The target is limonene-1,2-epoxide hydrolase.

Target sequence: MTRPVDPDQIVRDFSAAWGRADLDYIMDAFAEDAVYHNMPMQPLEGKVAIRAGIEAFLKQSPGGIDFEIVNQVSAGSLVMNERVDTFENEGSKTAAAVAGFFEIDAEGKIKIWRDYFDMGAFQAS

Starting binder: MDEFFEFQQEIFEEAIRFLRAFASDPSSTPDEEEFEEFAEELERKMENLKEEFAEEGGEDDFFFFFFFFFAFN

Predicted complex (target, then binder):
Amino acid sequence: MTRPVDPDQIVRDFSAAWGRADLDYIMDAFAEDAVYHNMPMQPLEGKVAIRAGIEAFLKQSPGGIDFEIVNQVSAGSLVMNERVDTFENEGSKTAAAVAGFFEIDAEGKIKIWRDYFDMGAFQAS
Amino acid sequence: MDEFFEFQQEIFEEAIRFLRAFASDPSSTPDEEEFEEFAEELERKMENLKEEFAEEGGEDDFFFFFFFFFAFN
């Protein structure tokens, strides 16, 4: 029996995949025409661009990036969360506070993902 | 550059306040249209901020900061 699409759970499972650096899972979660936008930067449009960006992030944090979801709310196809994302490189850990927005399509794929950042933590490091 | 970070921080804090209001009281959770309107307004604010600082010649410093954040963290 196929379960209905559950955007809240989809984002939770997607977030966990980052912690284990599961590139195949992460990439499969995106719609073909997805847009991944770290809002201070230019958006990544389509899975080719998205893969290249995610490969770069995981190269800088080869053990994965821990997405700790502090709060998450959803309405229909939209999900918002408050996260602390922790990067680890050569034994050094850096955490960033993030507010994320996701739109999940009818097939359960991420169509839009936008992240807003607490830049004060970046400057403090 | 300090002004960009201050205004960007206000946008981030607005998103957090929205989330926390509904996480603490699930019965007040907005419907999908309200979520979408909020998300679009936040995007517009951020894009306007980026355009304003690009016109003032600070764009390279902001891209360098964000590359450093994601490339070295």

All structures and outcomes here are computed rather than measured, with each effect judged by comparing predicted interfaces.

## Variant 1: L19I and F69V

What do L19I and F69V do to the starting binder?

Prediction: The modelled interface improves, and this becomes the best design so far. In helix 1, Ile19 keeps leucine's contacts with target Met80, Asn81 and Glu82 and also reaches Asn71. Position 69, in helix 3, has no steady target contact before or after. A better fit for the branched isoleucine is plausible, though neither swap is tested alone.

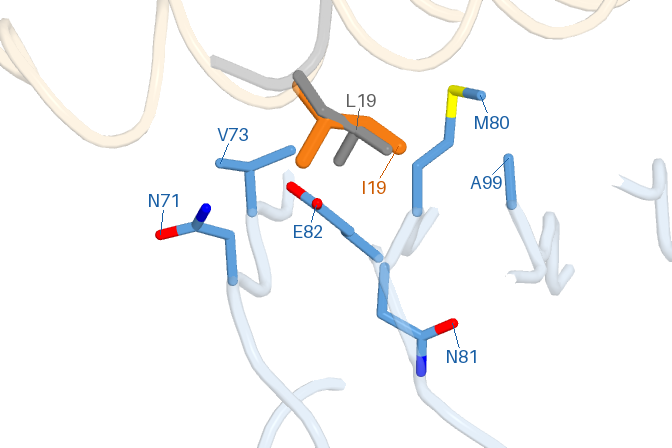
L19I, with the old side chain gray, the new one orange, and target residues including Asn71, Met80 and Glu82 blue. Here and below, any dashes link polar atoms that lie close in one sampled model; the text follows the consensus of the predictions, so the two can differ.

## Variant 2: F5L and F63I

What happens when F5L and F63I replace two aromatic rings?

Prediction: The ranking hardly moves, and neither swap is kept. Leu5 in helix 1 still rests against target Met119 and Gln123, while Ile63 in helix 3 gives up the ring's contacts with target Pro40 and Met41. Neither ring appears essential.

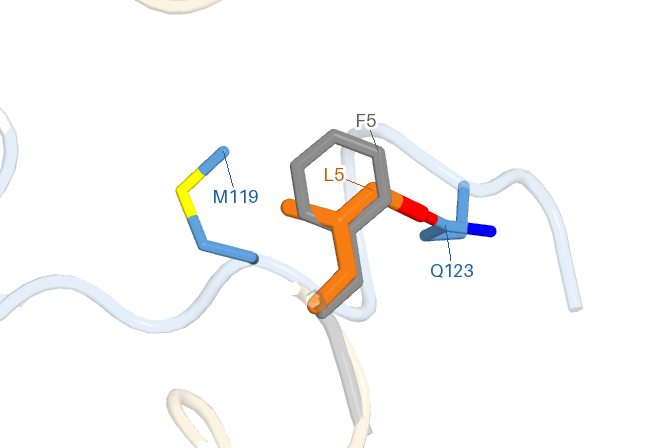
F5L beside target Met119 and Gln123.

## Variant 3: R20E and E43I

How does the binder respond to R20E with E43I?

Prediction: It ranks far below the best design so far. Binder Arg20 had a salt bridge with target Glu82, where Glu20 now brings like charges together. In helix 2, Ile43 still touches target Arg114 but loses glutamate's salt bridge to it, along with a backbone hydrogen bond to target Tyr116. Either swap could account for the drop.

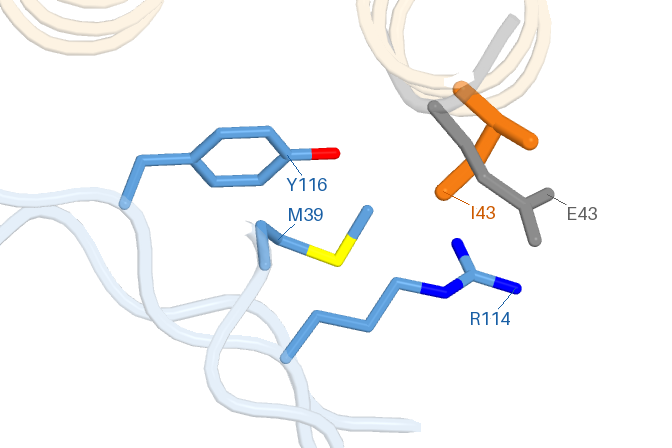
E43I with target Met39, Arg114 and Tyr116.

## Variant 4: E43P and F70L

What comes of combining E43P and F70L?

Prediction: The pair is computed to be strongly unfavorable. Binder Pro43 loses the salt bridge to target Arg114 and the backbone hydrogen bond to Tyr116, and proline may also distort helix 2. In helix 3, Leu70 retains target Phe122 but no longer reaches Ala96 or Phe117.

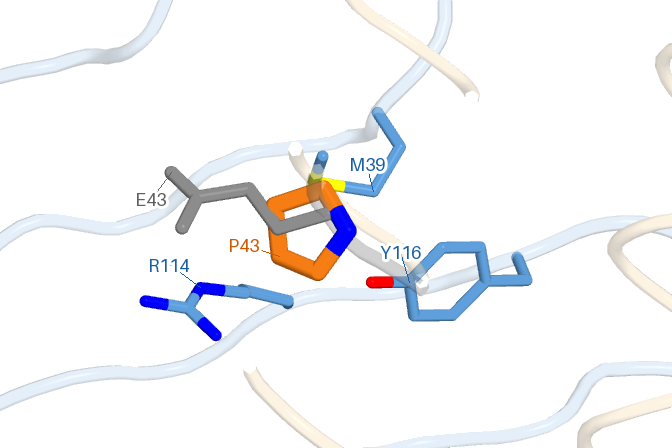
E43P near target Met39, Arg114 and Tyr116.

## Variant 5: I19Y and E47Q

How do I19Y and E47Q fare?

Prediction: This variant is expected to be a much weaker binder. Its Tyr19 hydrogen-bonds to the backbone of target Gly100 but abandons Asn71 and Glu82, suggesting that the site suits a compact aliphatic side chain. Binder Gln47 also loses glutamate's contact with target Met39.

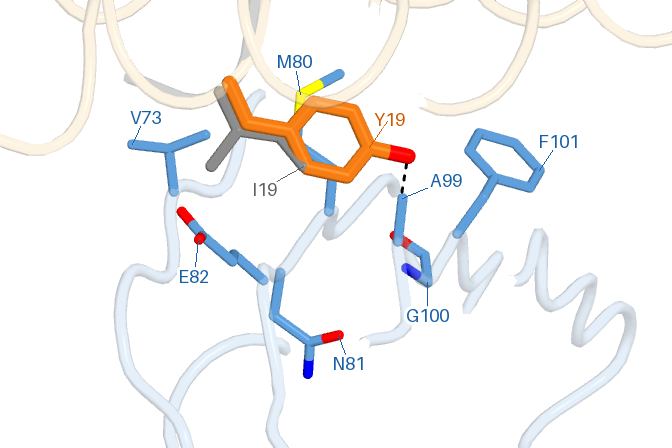
I19Y among target Met80, Glu82, Ala99 and Gly100.

## Variant 6: A39I and K50E

What follows from A39I and K50E, both in helix 2?

Prediction: The modelled interface deteriorates sharply. Binder Lys50 had hydrogen bonds to target His37 and the backbone of Met39 and Met41, whereas Glu50 only grazes that stretch. Lysine can donate hydrogen bonds to backbone carbonyls and glutamate cannot, which may explain the loss. Binder Ile39 keeps target Phe101 and adds Met80, but binder Glu32 loses part of its hold on target Gly76 to Leu78.

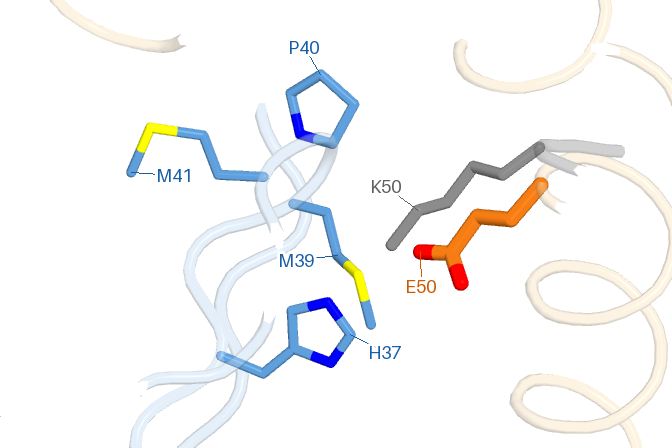
K50E facing target His37, Met39, Pro40 and Met41.

## Variant 7: F5L and F66L

Do the leucine swaps F5L and F66L make a difference?

Prediction: The variant ranks about level with the best design so far, which stays in place. Binder Leu5 keeps target Met119 but not Gln123. Binder Leu66 loses the ring's packing against target Pro40, Phe117 and Met119. The contacts do not explain why this costs so little.

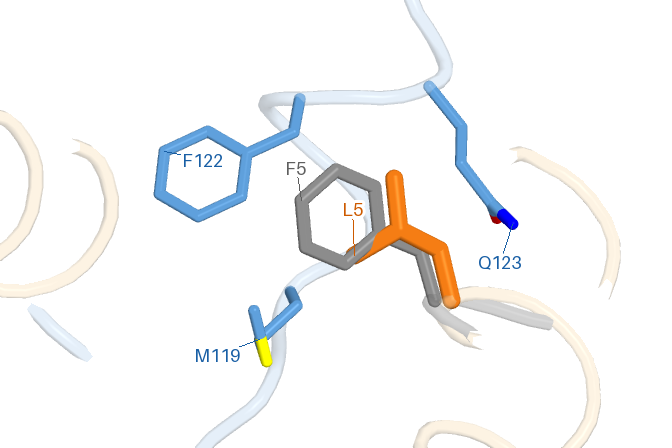
F5L with target Met119, Phe122 and Gln123.

## Variant 8: F5T and A39W

What if F5T shrinks one side chain while A39W enlarges another?

Prediction: The net effect is computed to be about neutral, and the pair is not adopted. Binder Thr5 leaves target Met119 and hydrogen-bonds to Gln123. Binder Trp39 extends beyond target Phe101 to Met80 and Tyr116, while binder Phe38 loses Met80. The large ring seems to fit by redistributing nearby packing.

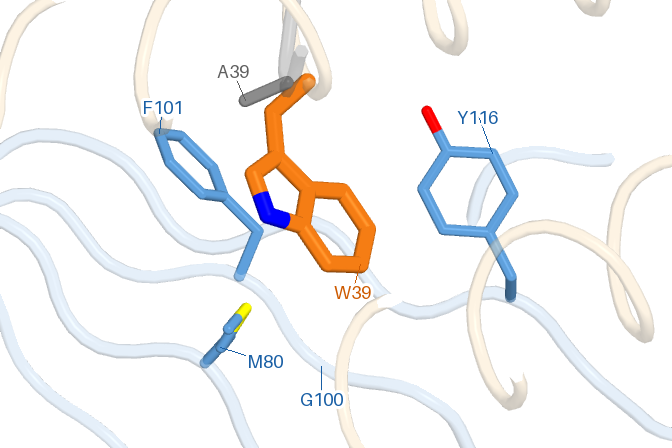
A39W among target Met80, Phe101 and Tyr116.

## Variant 9: A39E and L42D

How does helix 2 take to the acidic swaps A39E and L42D?

Prediction: Much weaker binding is expected. Binder Glu39 gains a salt bridge to target Arg114, but Asp42 scarcely reaches target Tyr116, against which leucine had packed. Binder Glu32 also loses its hydrogen bonds to target Ser77. Placing charges against this aromatic patch probably costs more than the new bridge returns.

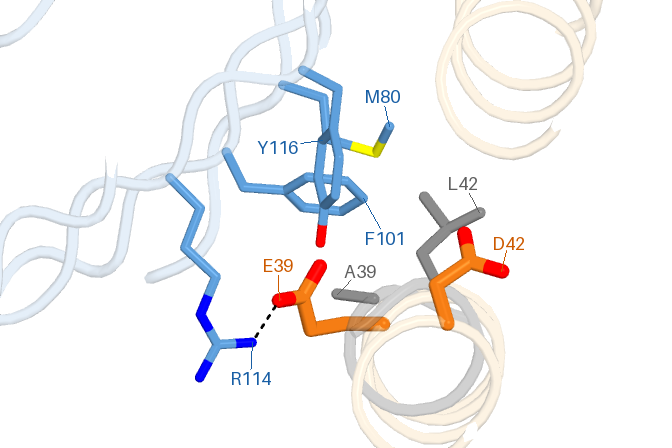
A39E and L42D near target Phe101, Arg114 and Tyr116.

## Variant 10: D2M and K50R

Where do D2M and K50R leave the design?

Prediction: It ranks lower. Met2, near the binder's N terminus, makes fuller contact with target Gln123 than aspartate did. Binder Arg50 preserves the positive charge but loses lysine's hydrogen bonds to target His37, Met39 and Met41, so geometry appears to matter here as well as charge.

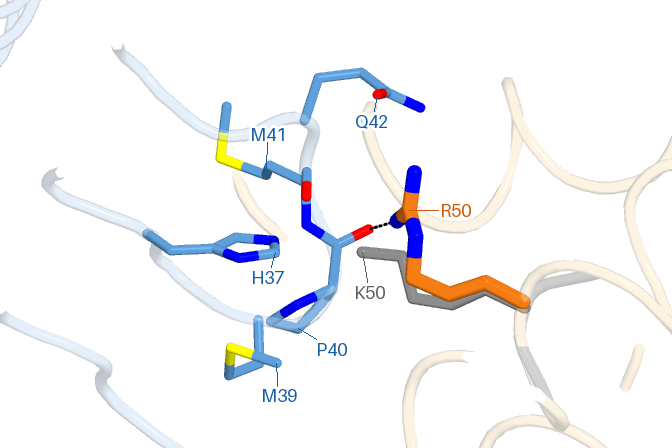
K50R beside target His37, Met39, Pro40 and Met41.

## Variant 11: F5L and F12H

What is the effect of F5L with F12H in helix 1?

Prediction: The combination is computed to be unfavorable. Binder Phe12 covered target Ala97 to Ala99 and Tyr116 to Asp118. The smaller, more polar histidine loses Val98, Ala99 and Tyr116, and binder Gln9 loses its hydrogen bond to Asp118. Binder Leu5 still touches target Met119 and was tolerated in earlier pairs, making F12H the likelier cause.

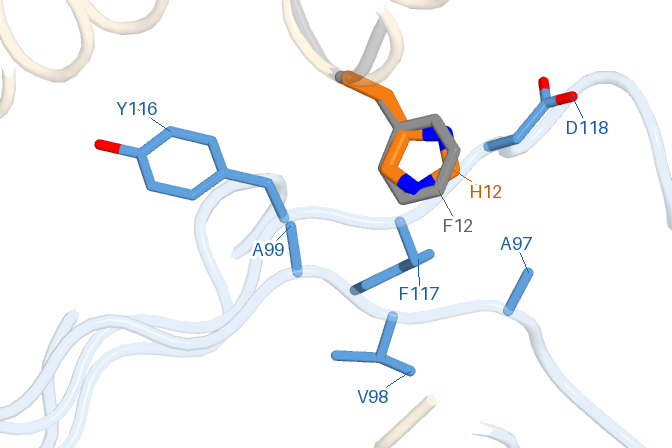
F12H with target Ala97 to Ala99 and Tyr116 to Asp118.

## Variant 12: F5S and E47R

What do F5S and E47R change?

Prediction: The modelled interface holds roughly steady, and the swaps are set aside. Binder Ser5 trades packing against target Met119 and Gln123 for a hydrogen bond to Gln123, while binder Arg47 loses touch with target Met39. The salt bridge from binder Glu43 to target Arg114 also disappears, suggesting that it is dispensable.

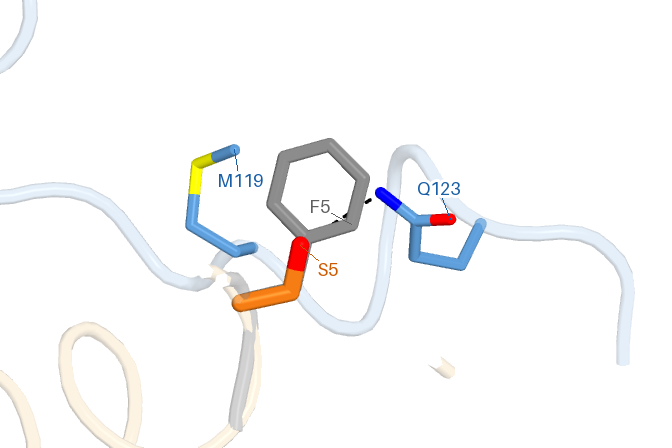
F5S next to target Met119 and Gln123.

## Variant 13: P30L and F35M

How do P30L in a loop and F35M in helix 2 play out?

Prediction: Binding is expected to be similar, so the best design so far stands. Binder Pro30 only brushed target Ala75, whereas leucine packs against both Val73 and Ala75. Binder Met35 loses target Ala75 and Phe101 but keeps the rest of the ring's contacts, including Leu78 and Met80. Gains and losses may cancel.

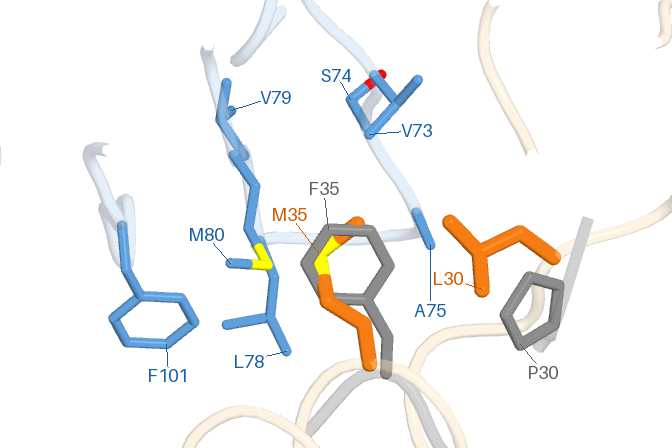
F35M and P30L along target Val73, Ala75, Leu78 and Met80.

## Variant 14: Q8R and F63T

What results from Q8R together with F63T?

Prediction: The modelled interface deteriorates. In helix 1, Arg8 reaches target Pro40 but loses glutamine's hydrogen bond to the backbone of Phe117. Binder Thr63 lets go of target Pro40 and Met41, and binder Lys50 shifts a hydrogen bond from the backbone of target Met39 to that of Pro40. Since variant 2 tolerated losing the Phe63 contacts, Q8R is the more probable cause.

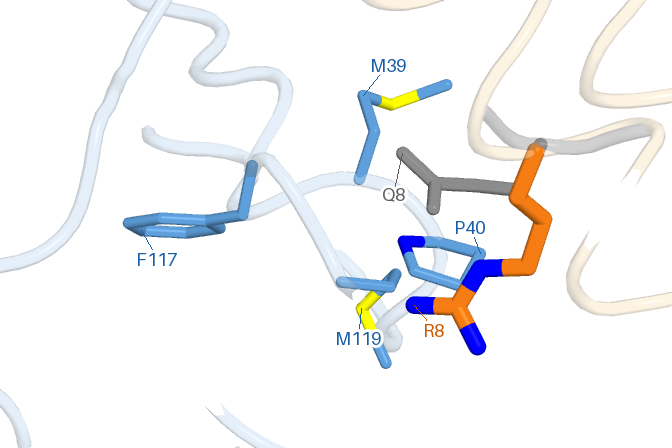
Q8R near target Pro40, Phe117 and Met119.

## Variant 15: F12Y and R20Q

How does a binder carrying F12Y and R20Q compare?

Prediction: It ranks about the same and is not carried forward. Its Tyr12 preserves all of phenylalanine's target contacts, and its Gln20 replaces the salt bridge to target Glu82 with a hydrogen bond. Both seem to be adequate substitutes.

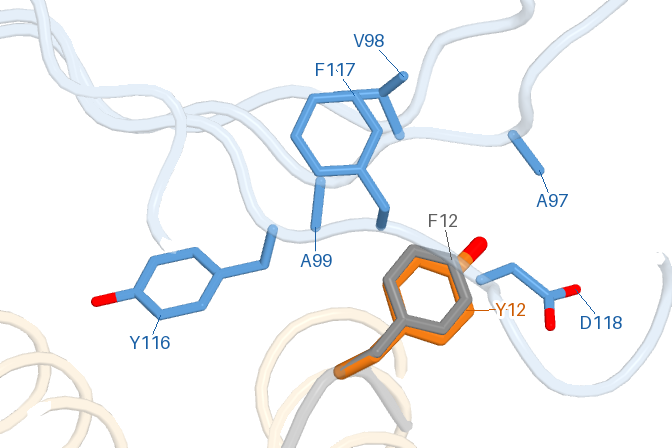
F12Y with target Ala97 to Ala99 and Tyr116 to Asp118.

## Variant 16: E43F and K50I

What if E43F and K50I turn two charged positions hydrophobic?

Prediction: A weaker binder is expected. Binder Phe43 loses the salt bridge but packs against target His37, Met39 and Arg114 and keeps its backbone hydrogen bond to Tyr116. Binder Ile50 touches only target Pro40. Its side chain cannot replace lysine's hydrogen bonds, which probably contributes to the decline.

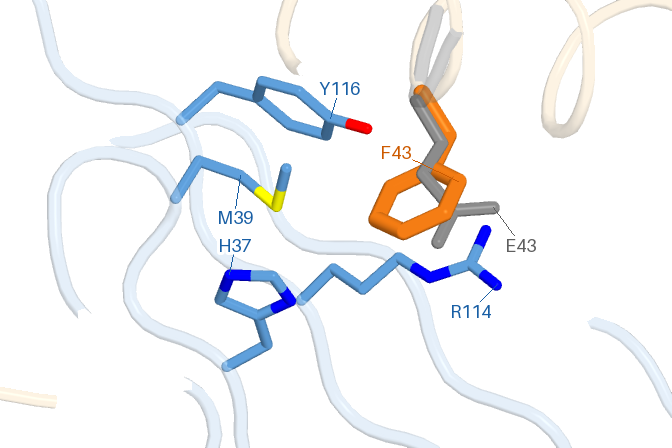
E43F among target His37, Met39, Arg114 and Tyr116.

## Variant 17: F12H and A39M

What happens when F12H is paired with A39M?

Prediction: The variant ranks far lower. Binder His12 gains a hydrogen bond to the backbone of target Ala97 but again loses Val98, Ala99 and Tyr116, and binder Gln9 again loses its bond to target Asp118. The binder's new Met39 touches target Leu78 as well as Phe101. The drop exceeds that of variant 11, so methionine may add a cost of its own.

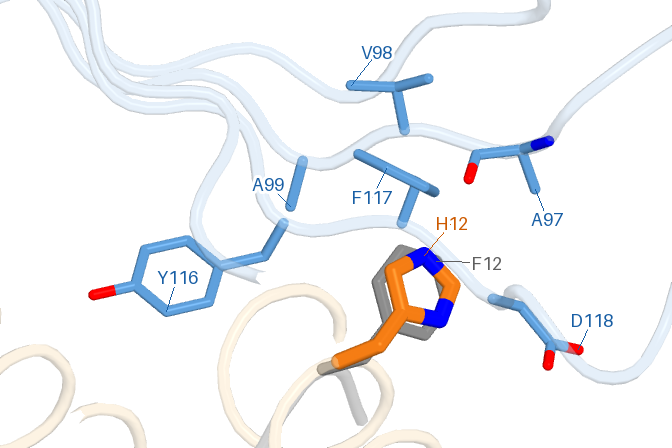
F12H beside target Ala97, Val98, Ala99 and Tyr116.

## Variant 18: F4I and Q8N

What do F4I and Q8N do in helix 1?

Prediction: The pair is computed to be favorable, and both swaps are kept. Binder Asn8, though shorter than glutamine, retains the hydrogen bond to the backbone of target Phe117 and the packing against Met119. Binder position 4 has no lasting target contact either way. Elsewhere, binder Phe66 gains target Asn38, while binder Glu43 loses its salt bridge and Phe70 leaves target Phe122. These contacts offer no clear explanation for the gain.

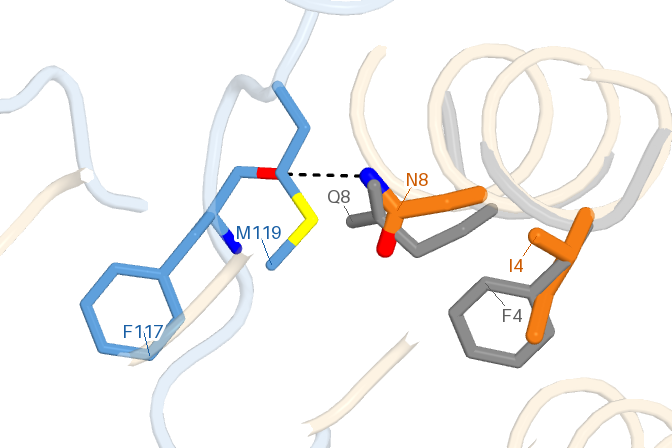
Q8N and F4I with target Phe117 and Met119.

## The resulting design

The overall best design carries F4I, Q8N, L19I and F69V. It ranks far above the starting binder, and its interface is predicted with confidence.

Final binder: MDEIFEFNQEIFEEAIRFIRAFASDPSSTPDEEEFEEFAEELERKMENLKEEFAEEGGEDDFFFFFFFVFAFN

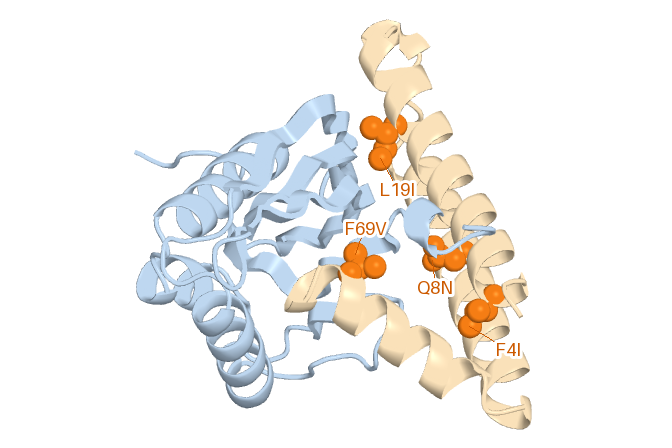
The final complex, with the target pale blue, the binder pale orange and the side chains that differ from the start as orange spheres.

## What this target wants

Because the swaps came in pairs, preferences at single positions are inferences. The predictions favor a hydrophobic face against the target's strands: phenylalanine or tyrosine at binder position 12 over target Ala97 to Ala99 and Tyr116 to Asp118, isoleucine at 19 and phenylalanine or methionine at 35 around target Met80, and leucine at 42 against target Tyr116.

Around that face, they favor well-placed polar groups: an amide at 8, asparagine in the best design, for the backbone of target Phe117; arginine or glutamine at 20 for target Glu82; and lysine at 50 for target His37 and the neighboring loop backbone. Glutamate is the safest choice at 43, since every variant replacing it ranks lower, even though its salt bridge seems optional. Binder Gln9 and Glu32 also supply hydrogen bonds but are never swapped. Position 5 is permissive, accepting leucine, threonine or serine.

The predictions argue against histidine at 12, tyrosine at 19, arginine at 8, acidic side chains at 20 or 42, proline at 43, and replacing Lys50, even with arginine.